The target was an Immunity protein 63 domain-containing protein from Streptomycetaceae.

Target sequence: MALEVSPELREILREPFGGGEGNPGFSFREIEFIIADRKLLLVGVAKISYQGSDETWRIPLSFEEEDYRAALASSPRPALEWFAMVVRENVIEWWHTRRLEPNMPFPARRLA

Starting nanobody, numbered sequentially along the chain: EVQLVESGGGLVQAGGSLRLSCVASGIYDSDSFLAWYRQPPGNERDWVATIEDTTTMYADSVKGRFTVSRDNAKNTLYLQMNSLEPEDTATYYCWDMDNAIWGQGTLVTVSS

Predicted complex (target, then binder):
């Protein structure tokens, strides 16, 4: 029986985030969830706005089952919101380093 | 503007093989995040396989039977499908995440 990511999670993640002092604003244009080999691969195409400049990046994040269990279709809304917060924190952290992070199975790529 | 055109679908007996092609017309991005999805009759579209650069991933249901690859010189994505089963009957779509573009699909029917 295939595990499914909650459809609500995509809606939660479409909300723009970041934008505080010293951080860019982020918004996902596309988000894809792939569960394989007991991992969740989340790939997002995000518009990143910082100091009047816009960039578009494809950013992959990988989560182990103990973490992505919160993202499944059976999960209650507070668990989905917690997981969305984790995703957002990982994207912001990546932006500050611009490097391959341990939970990225392949590098982020600038698209525009 | 980029368009994706699938081909290679058809009727095949269980245990048989097919190779699907997806050709990008017009402008292409050779480093695109590319995927195959399928939609069985009366069901939702399901992820099949993904390729990014040299990284490939497969749904558990097709692992070991299907192989995704691409020929960047021809702007073509391939799906080699072996040991086909009736459950593989579906319309197969290619997807380019970076451009947010789907192909129109190619029908694969696997008879028992």
């Amino acid at each position: 029986m295939a595990l499914e990511v909650s459809p609500e999670l995509r809606e939660i993640l479409r909300e723009p985030f970041g934008g505080g002092e010293g951080n860019p604003g982020f918004s996902f244009r596309e988000i894809e969830f792939i569960i394989a080999d007991r991992k969740l691969l989340l790939v997002g195409v995000a518009k990143i706005s910082y100091q009047g400049s816009d960039e578009t990046w494809r950013i992959p994040l990988s989560f182990e089952e103990e973490d992505y269990r919160a993202a499944l279709a059976s999960s209650p809304r507070p668990a989905l919101e917690w997981f969305a917060m984790v995703v957002r924190e990982n994207v912001i952290e990546w932006w500050h380093t611009r490097r391959l992070e341990p939970n990225m199975p392949f590098p982020a790529r600038r698209l525009a | 503007e980029v368009q994706l055109v699938e081909s290679g679908g058809g009727l095949v007996q269980a245990g048989g093989s097919l190779r699907l092609s997806c050709v990008a017309s017009g402008i292409y991005d050779s480093d695109s995040f590319l995927a195959w999805y399928r939609q069985p009759p009366g069901n939702e579209r399901d992820w099949v396989a993904t390729i990014e650069d040299t990284t490939t991933m497969y749904a558990d249901s097709v692992k070991g039977r299907f192989t995704v690859s691409r020929d960047n010189a021809k702007n073509t994505l391939y799906l080699q499908m072996n040991s086909l089963e009736p459950e593989d009957t579906a319309t197969y779509y290619c997807w380019d995440m970076d451009n947010a573009i789907w192909g129109q699909g190619t029908l694969v029917t696997v008879s028992s």

All structures and outcomes here were computed from models of the interface, and none was measured.

## Mutant 1: Asp31Tyr and Met97Leu

Binding was evaluated for Asp31Tyr in CDR1 with Met97Leu in CDR3, and the pair was predicted to help. Tyr31 kept the backbone hydrogen bond to target Arg58 and lay against target Arg109, where aspartate had made a salt bridge. Leu97 retained methionine's contacts with target Glu30, Val43 and Val45, exchanging Gly44 for Glu32 and Arg58. Binder Trp95 also gained a hydrogen bond to target Glu32. Leucine may fit the valine patch better, though neither mutation was tested alone. This became the working design.

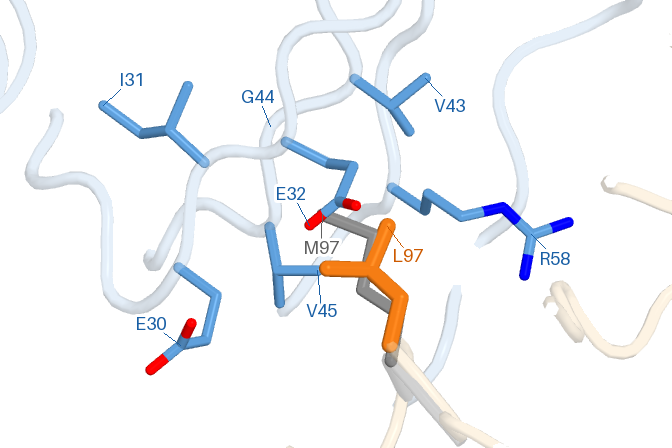
Met97Leu, with the old side chain in gray, the new one in orange and target residues including Glu30, Glu32, Val43 and Val45 in blue. Dashes in these pictures mark polar contacts in a single prediction; some don't hold up in repeat predictions, and the text doesn't count them.

## Mutant 2: Tyr58Phe and Asp98Pro

Following Tyr58Phe in CDR2 and Asp98Pro in CDR3, the modelled complex showed severely impaired binding. Binder Tyr58 had only grazed target Ala36, whereas Asp98 had formed a salt bridge with target Arg58, touched Leu111 and made a backbone hydrogen bond to Arg29. The mutant could not be placed reliably. Proline removes the charge and constrains the backbone, making it the likelier culprit.

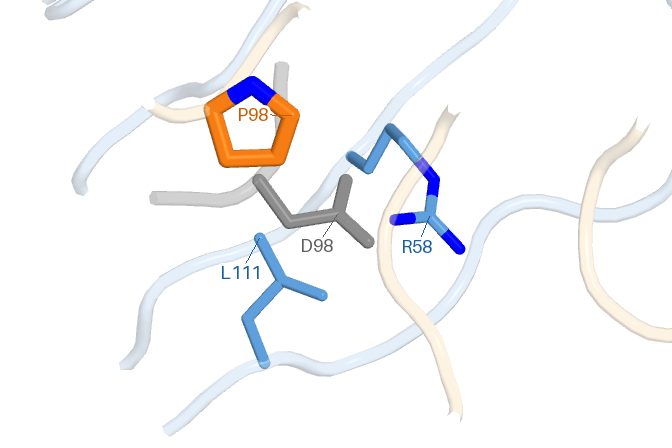
Asp98Pro beside target Arg58 and Leu111.

## Mutant 3: Phe33Met and Asp98Tyr

Given Phe33Met in CDR1 and Asp98Tyr, binding was expected to be greatly diminished. Binder Phe33 had offered a flat ring to the target's strands around Val43, and methionine replaced it with a flexible chain. Tyrosine at 98 could not supply the negative charge that had paired with target Arg58. Either loss could have mattered, and there was no dependable structure to distinguish them.

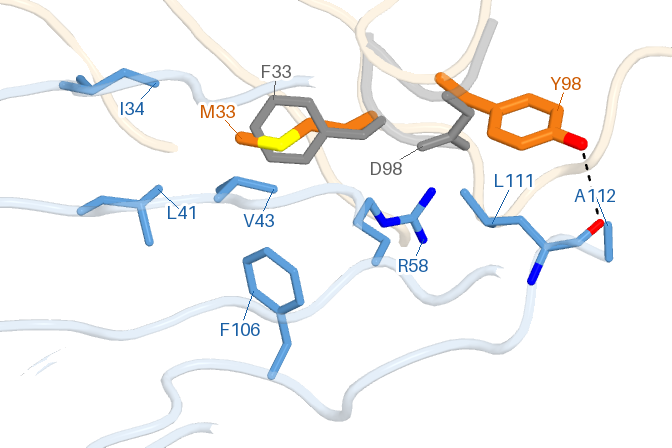
Phe33Met and Asp98Tyr among target Ile34, Val43, Arg58, Phe106 and Leu111.

## Mutant 4: Glu52Tyr and Trp95Tyr

With Glu52Tyr in CDR2 and Trp95Tyr in CDR3, the nanobody was predicted to bind far worse. Glu52 had paired with target Arg58 and rested against Phe106, while Trp95 had lain on target Glu30 and hydrogen-bonded to Glu32. The new arrangement was uncertain. Tyrosine can also donate a hydrogen bond, but from a different position on a smaller ring, so it may have been a poor substitute for the indole.

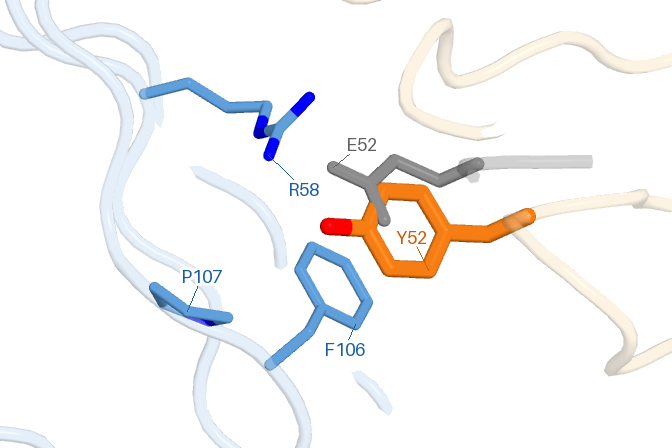
Glu52Tyr near target Arg58, Phe106 and Pro107.

## Mutant 5: Thr50Met and Asp98Met

Thr50Met in CDR2 and Asp98Met rendered the nanobody a much weaker predicted binder than the working design. Thr50 had just brushed target Ile34, and a longer side chain may have crowded that spot. Met98 again removed the acidic partner of target Arg58. No trustworthy binding geometry emerged, as with proline and tyrosine at 98, which suggested that the aspartate mattered.

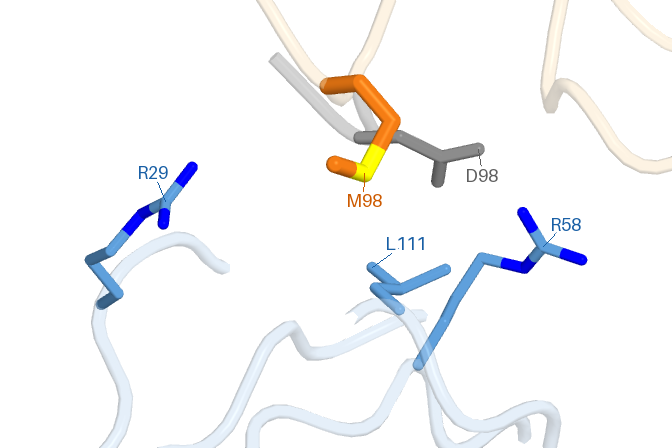
Asp98Met with target Arg29, Arg58 and Leu111.

## Mutant 6: Ser32Gly and Glu52Val

Ser32Gly in CDR1 and Glu52Val were evaluated together and helped predicted binding. Gly32, like serine, made only glancing contact with target Arg58. Val52 gave up the salt bridge to that arginine but stayed against target Phe106, while binder Phe33 lost target Phe106 and gained Glu32. A compact hydrophobic residue plausibly suits the phenyl ring, and glycine may have let CDR1 settle differently. Both mutations were carried into the working design.

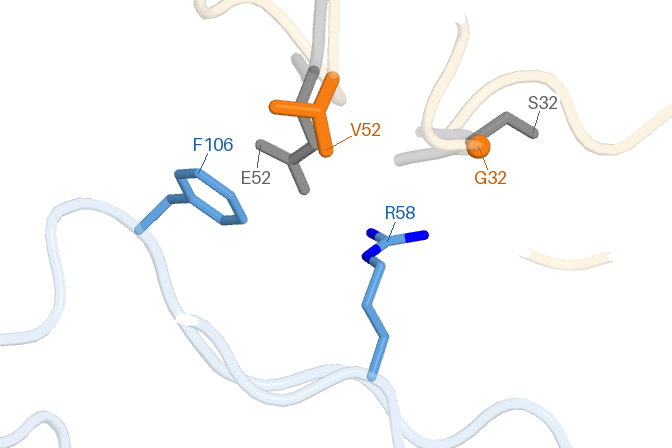
Glu52Val and Ser32Gly beside target Arg58 and Phe106.

## Mutant 7: Tyr31Glu and Phe33Tyr

After Tyr31Glu and Phe33Tyr, both in CDR1, the modelled complex showed improved binding. Glu31 kept the backbone hydrogen bond to target Arg58 and the contact along Arg109, and restored a salt bridge to the latter. It thus combined what aspartate and tyrosine had each offered.

Tyr33 added a hydrogen bond to target Glu32, stayed on Val43, and reached Arg58 and Phe106 while leaving Ile34. Binder Thr50 also drew away from target Ile34. A ring with a polar tip seems well matched to this partly hydrophobic, partly charged surface. The double mutant became the working design.

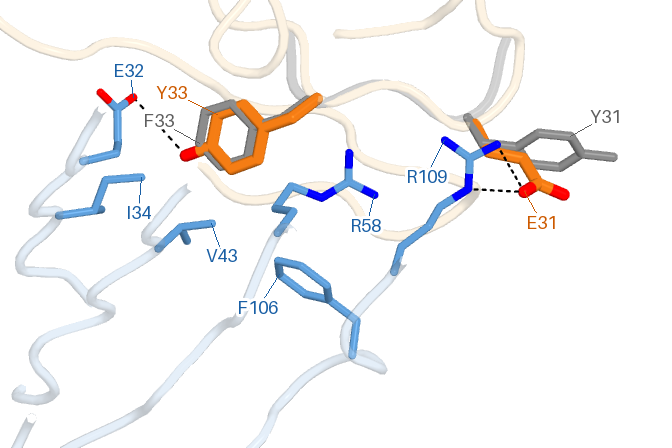
Phe33Tyr and Tyr31Glu with target Glu32, Val43, Arg58, Phe106 and Arg109.

## Mutant 8: Tyr33Asp and Asp98Glu

Given Tyr33Asp and Asp98Glu, the expectation was sharply diminished binding. The complex could not be modelled with confidence, so only the old contacts offered clues. Aspartate at 33 removed the ring covering target Val43 and Phe106 and would have put a negative charge near target Glu32. Glutamate preserved the charge at 98, though its extra length may have misaligned the salt bridge to target Arg58.

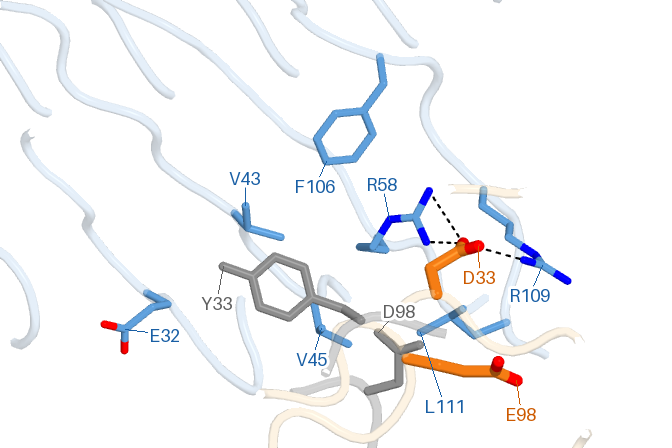
Tyr33Asp and Asp98Glu among target Glu32, Val43, Arg58, Phe106 and Leu111.

## Mutant 9: Asp29Glu and Tyr33Glu

Carrying Asp29Glu and Tyr33Glu in CDR1, the nanobody was predicted to bind much worse. Its position on the target was unresolved. Asp29 had formed a salt bridge with target Arg109, which glutamate could in principle retain. The more drastic change was at 33, where an acid again replaced the aromatic ring and may have been repelled by target Glu32.

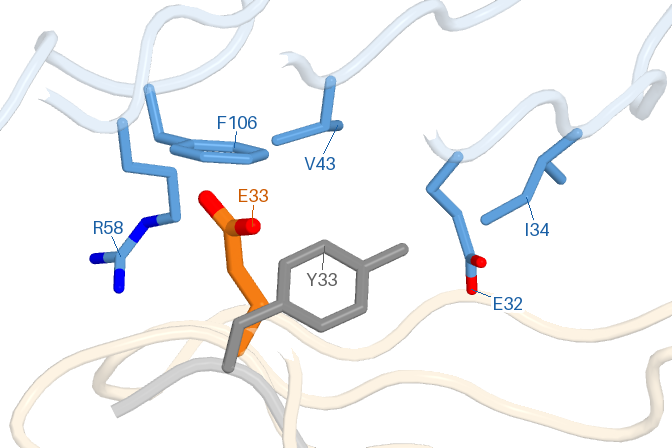
Tyr33Glu, laid onto the earlier design's pose, with target Glu32, Val43, Arg58 and Phe106.

## Mutant 10: Val52Tyr and Trp95Lys

Val52Tyr and Trp95Lys left the nanobody far less potent in computed binding. Tyr52 still touched target Phe106, and Lys95 formed a salt bridge with target Glu30, but tryptophan's hydrogen bond to Glu32 was gone. Binder Glu31 gained a backbone hydrogen bond to target Arg109, while binder Tyr33 and Asp98 lost their packing against target Phe106 and Arg58, respectively. The new polar interactions apparently could not make up for the lost fit.

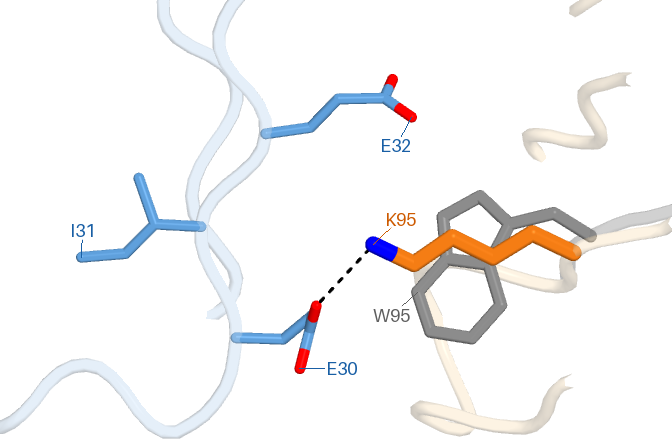
Trp95Lys beside target Glu30, Ile31 and Glu32.

## Mutant 11: Gly32Phe and Tyr33Phe

Binding was computed for Gly32Phe with Tyr33Phe, which hurt it badly. Phe32 lay against target Arg109, which glycine had scarcely reached. Phe33 kept tyrosine's ring contacts but could not hydrogen-bond to target Glu32. That loss may have contributed, as may strain from replacing a flexible glycine, but the contacts alone did not explain so large a drop.

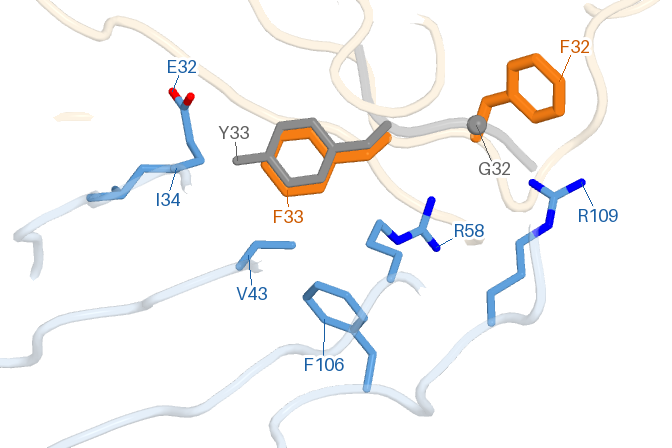
Tyr33Phe and Gly32Phe with target Glu32, Val43, Arg58, Phe106 and Arg109.

## Mutant 12: Asp29Asn and Leu97Asn

Following Asp29Asn and Leu97Asn, predicted binding was heavily impaired, and no reliable complex emerged. Asn29 lacked the charge that had paired with target Arg109. Asn97, although close to leucine in size, would have put a polar amide against target Val43 and Val45. Valine side chains offer no hydrogen bonds, so burying an amide there was probably costly.

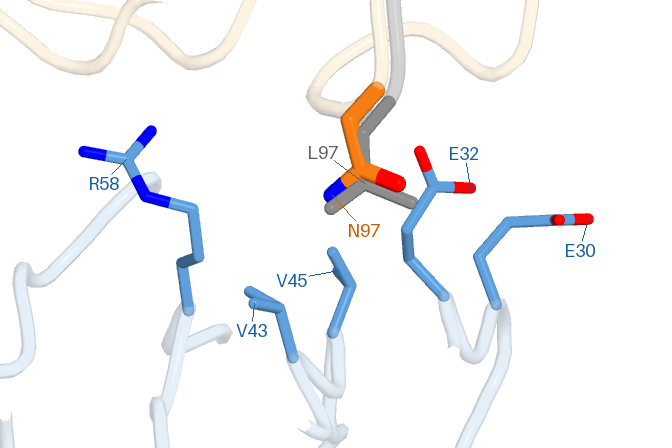
Leu97Asn, superimposed on the earlier design's pose, near target Glu30, Glu32, Val43 and Val45.

## Mutant 13: Gly32Asp and Leu97Phe

Given Gly32Asp and Leu97Phe, binding was expected to fall steeply. Binder Asp32 and Asp98 both gained salt bridges to target Arg109, and binder Asp29 packed against it too. Phe97 kept leucine's contacts and added target Gly44 and Arg58. However, target Glu32 lost its hydrogen bond from binder Trp95 and its packing with framework Tyr37. The larger ring may have displaced these neighbors, and gathering more acids around one arginine may have brought little return.

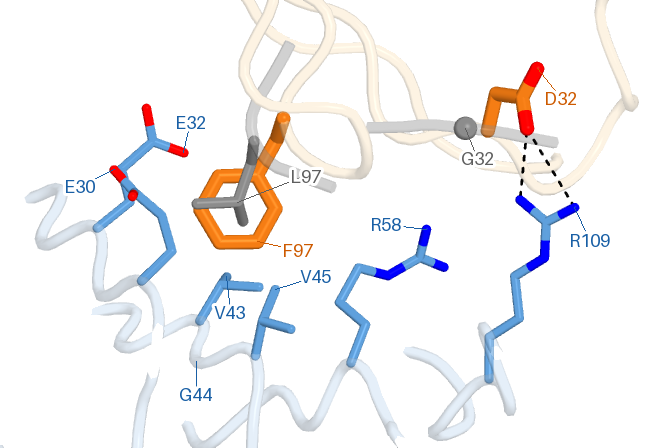
Leu97Phe and Gly32Asp among target Glu30, Glu32, Val43, Val45, Arg58 and Arg109.

## Mutant 14: Val52Ile and Tyr58Leu

With Val52Ile and Tyr58Leu in CDR2, the nanobody was predicted to bind worse. Ile52 met target Phe106 as valine had, and binder Leu58 remained at the fringe near target Ala36. Binder Tyr33, however, lost its contact with Phe106, as it had when position 52 was tyrosine in mutant 10. Even a little extra bulk may disturb how these positions share the target's ring.

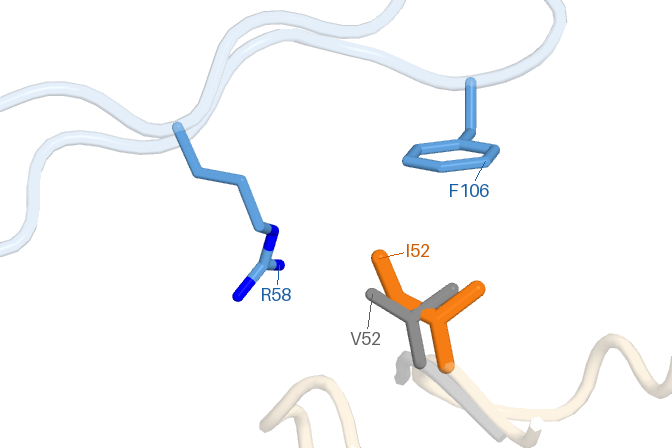
Val52Ile next to target Arg58 and Phe106.

## Mutant 15: Val52Pro and Met57Ile

Val52Pro and Met57Ile, both in CDR2, made the nanobody a far weaker predicted binder. Pro52 stayed on target Phe106, but Ile57 only skimmed target Leu41, where methionine had packed, and Ala36. Binder Thr50 and Asp53 gained contacts with target Ile34 and Phe106, respectively. Meanwhile binder Tyr33 left Phe106, and target Glu32 lost Tyr37's packing and Trp95's hydrogen bond. Such scattered changes suggested that the altered loop had shifted the whole binding face.

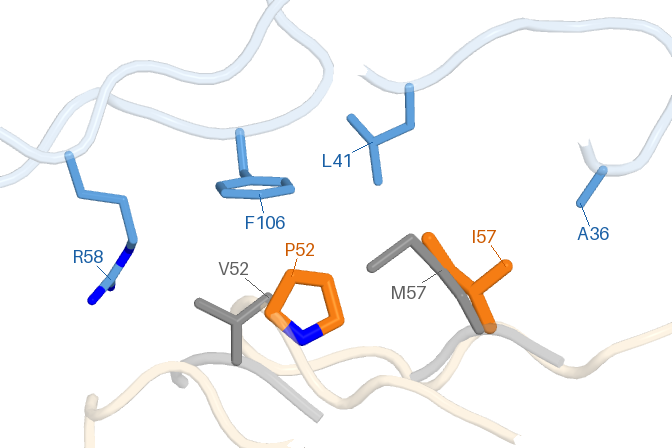
Val52Pro and Met57Ile with target Ala36, Leu41, Arg58 and Phe106.

## Mutant 16: Tyr33Phe and Tyr58Lys

Tyr33Phe was evaluated with Tyr58Lys, and the pair hurt predicted binding. Phe33 lost the hydrogen bond to target Glu32 and traded Arg58 and Phe106 for Ile34, while binder Lys58 found no consistent partner. Binder Thr50 and Met57 also met target Ile34, and Tyr37 stopped packing against target Glu32. Binder Asp60 moved away from the like-charged target Asp37, but any relief was apparently insufficient. The result again pointed to the value of the Tyr33 hydroxyl.

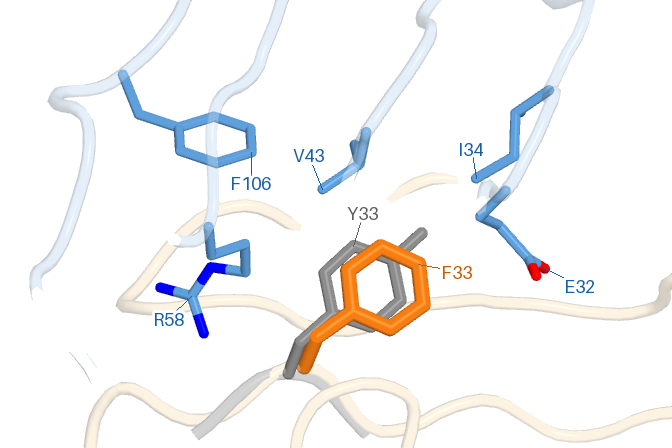
Tyr33Phe among target Glu32, Ile34, Val43, Arg58 and Phe106.

## Mutant 17: Leu97Ile and Ala100Arg

After Leu97Ile and Ala100Arg in CDR3, modelled binding was greatly impaired, with no clear placement of the nanobody. Both original residues had touched target Glu30. Isoleucine branches closer to the backbone than leucine and may have fitted target Val43 and Val45 poorly. Arginine could complement Glu30 in charge, but may have been too large for alanine's place.

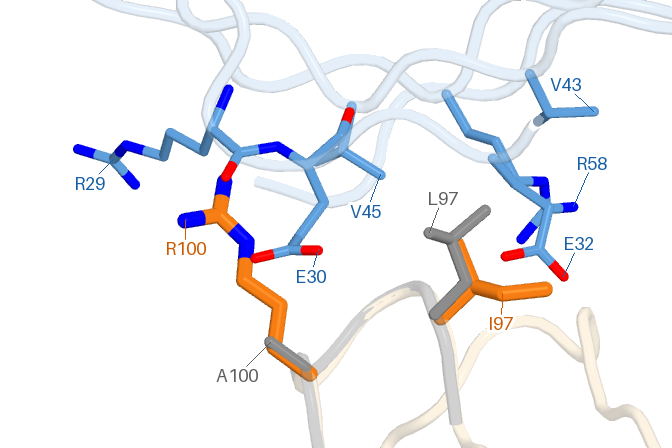
Leu97Ile and Ala100Arg, laid onto the earlier design's pose, with target Arg29, Glu30, Val43 and Val45.

## Mutant 18: Glu31Thr and Ala100Lys

Given Glu31Thr and Ala100Lys, binding was expected to be much diminished. Threonine could not retain glutamate's salt bridge with target Arg109, and lysine again put a long, basic side chain where alanine had sat against target Glu30. Either could have been responsible, as the predicted geometry was too uncertain to interpret.

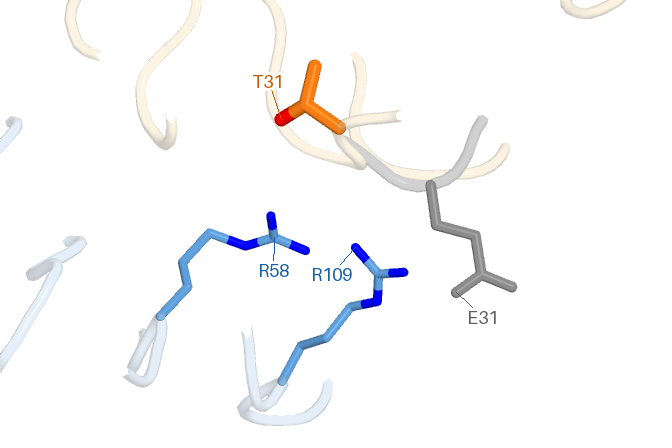
Glu31Thr, overlaid on the earlier design's pose, beside target Arg58 and Arg109.

## The final design

The best design was mutant 7, whose predicted binding was far better than that of the starting nanobody and whose interface was modelled with confidence. Relative to the start, it carried Asp31Glu, Ser32Gly, Phe33Tyr, Glu52Val and Met97Leu.

Final sequence: EVQLVESGGGLVQAGGSLRLSCVASGIYDSEGYLAWYRQPPGNERDWVATIVDTTTMYADSVKGRFTVSRDNAKNTLYLQMNSLEPEDTATYYCWDLDNAIWGQGTLVTVSS

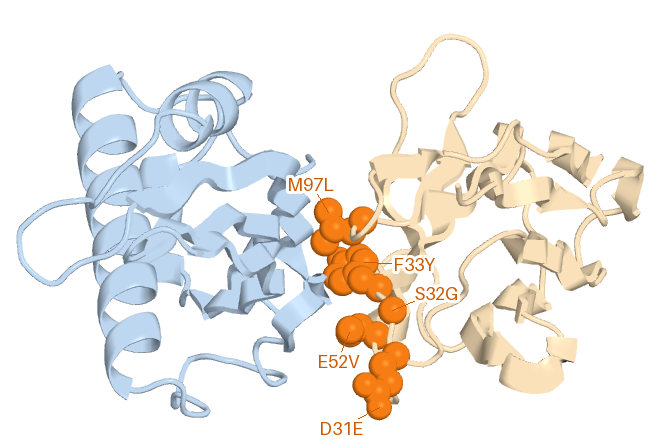
The whole final complex, with the target in pale blue, the binder in pale orange and the side chains that differ from the start as orange spheres.

## What this target wants

The predictions favored a binder that covered the target's hydrophobic patch while satisfying the charges around it, although paired mutations make each individual preference an inference. On the basic side, they favored acids at binder positions 29 and 31 for target Arg109, and aspartate at 98 for target Arg58. On the acidic side, they favored neutral aromatic donors, with binder Tyr33, Tyr37 and Trp95 hydrogen-bonding to target Glu32.

Elsewhere, size and shape seemed to count most: leucine at 97 over target Val43 and Val45, valine at 52 against target Phe106, methionine at 57 reaching target Leu41, and small residues at 32 and 100. Framework Trp47 covered target Ile34 and Ala36, and framework Lys63 paired with target Asp37, but neither was varied.

The predictions disfavored mutants that replaced binder Trp95 or Asp98, put an acid at 33, enlarged Gly32 or Val52, altered Leu97, or placed a long basic residue at 100. Added salt bridges did not rescue designs that lost hydrogen bonding and packing around target Glu32.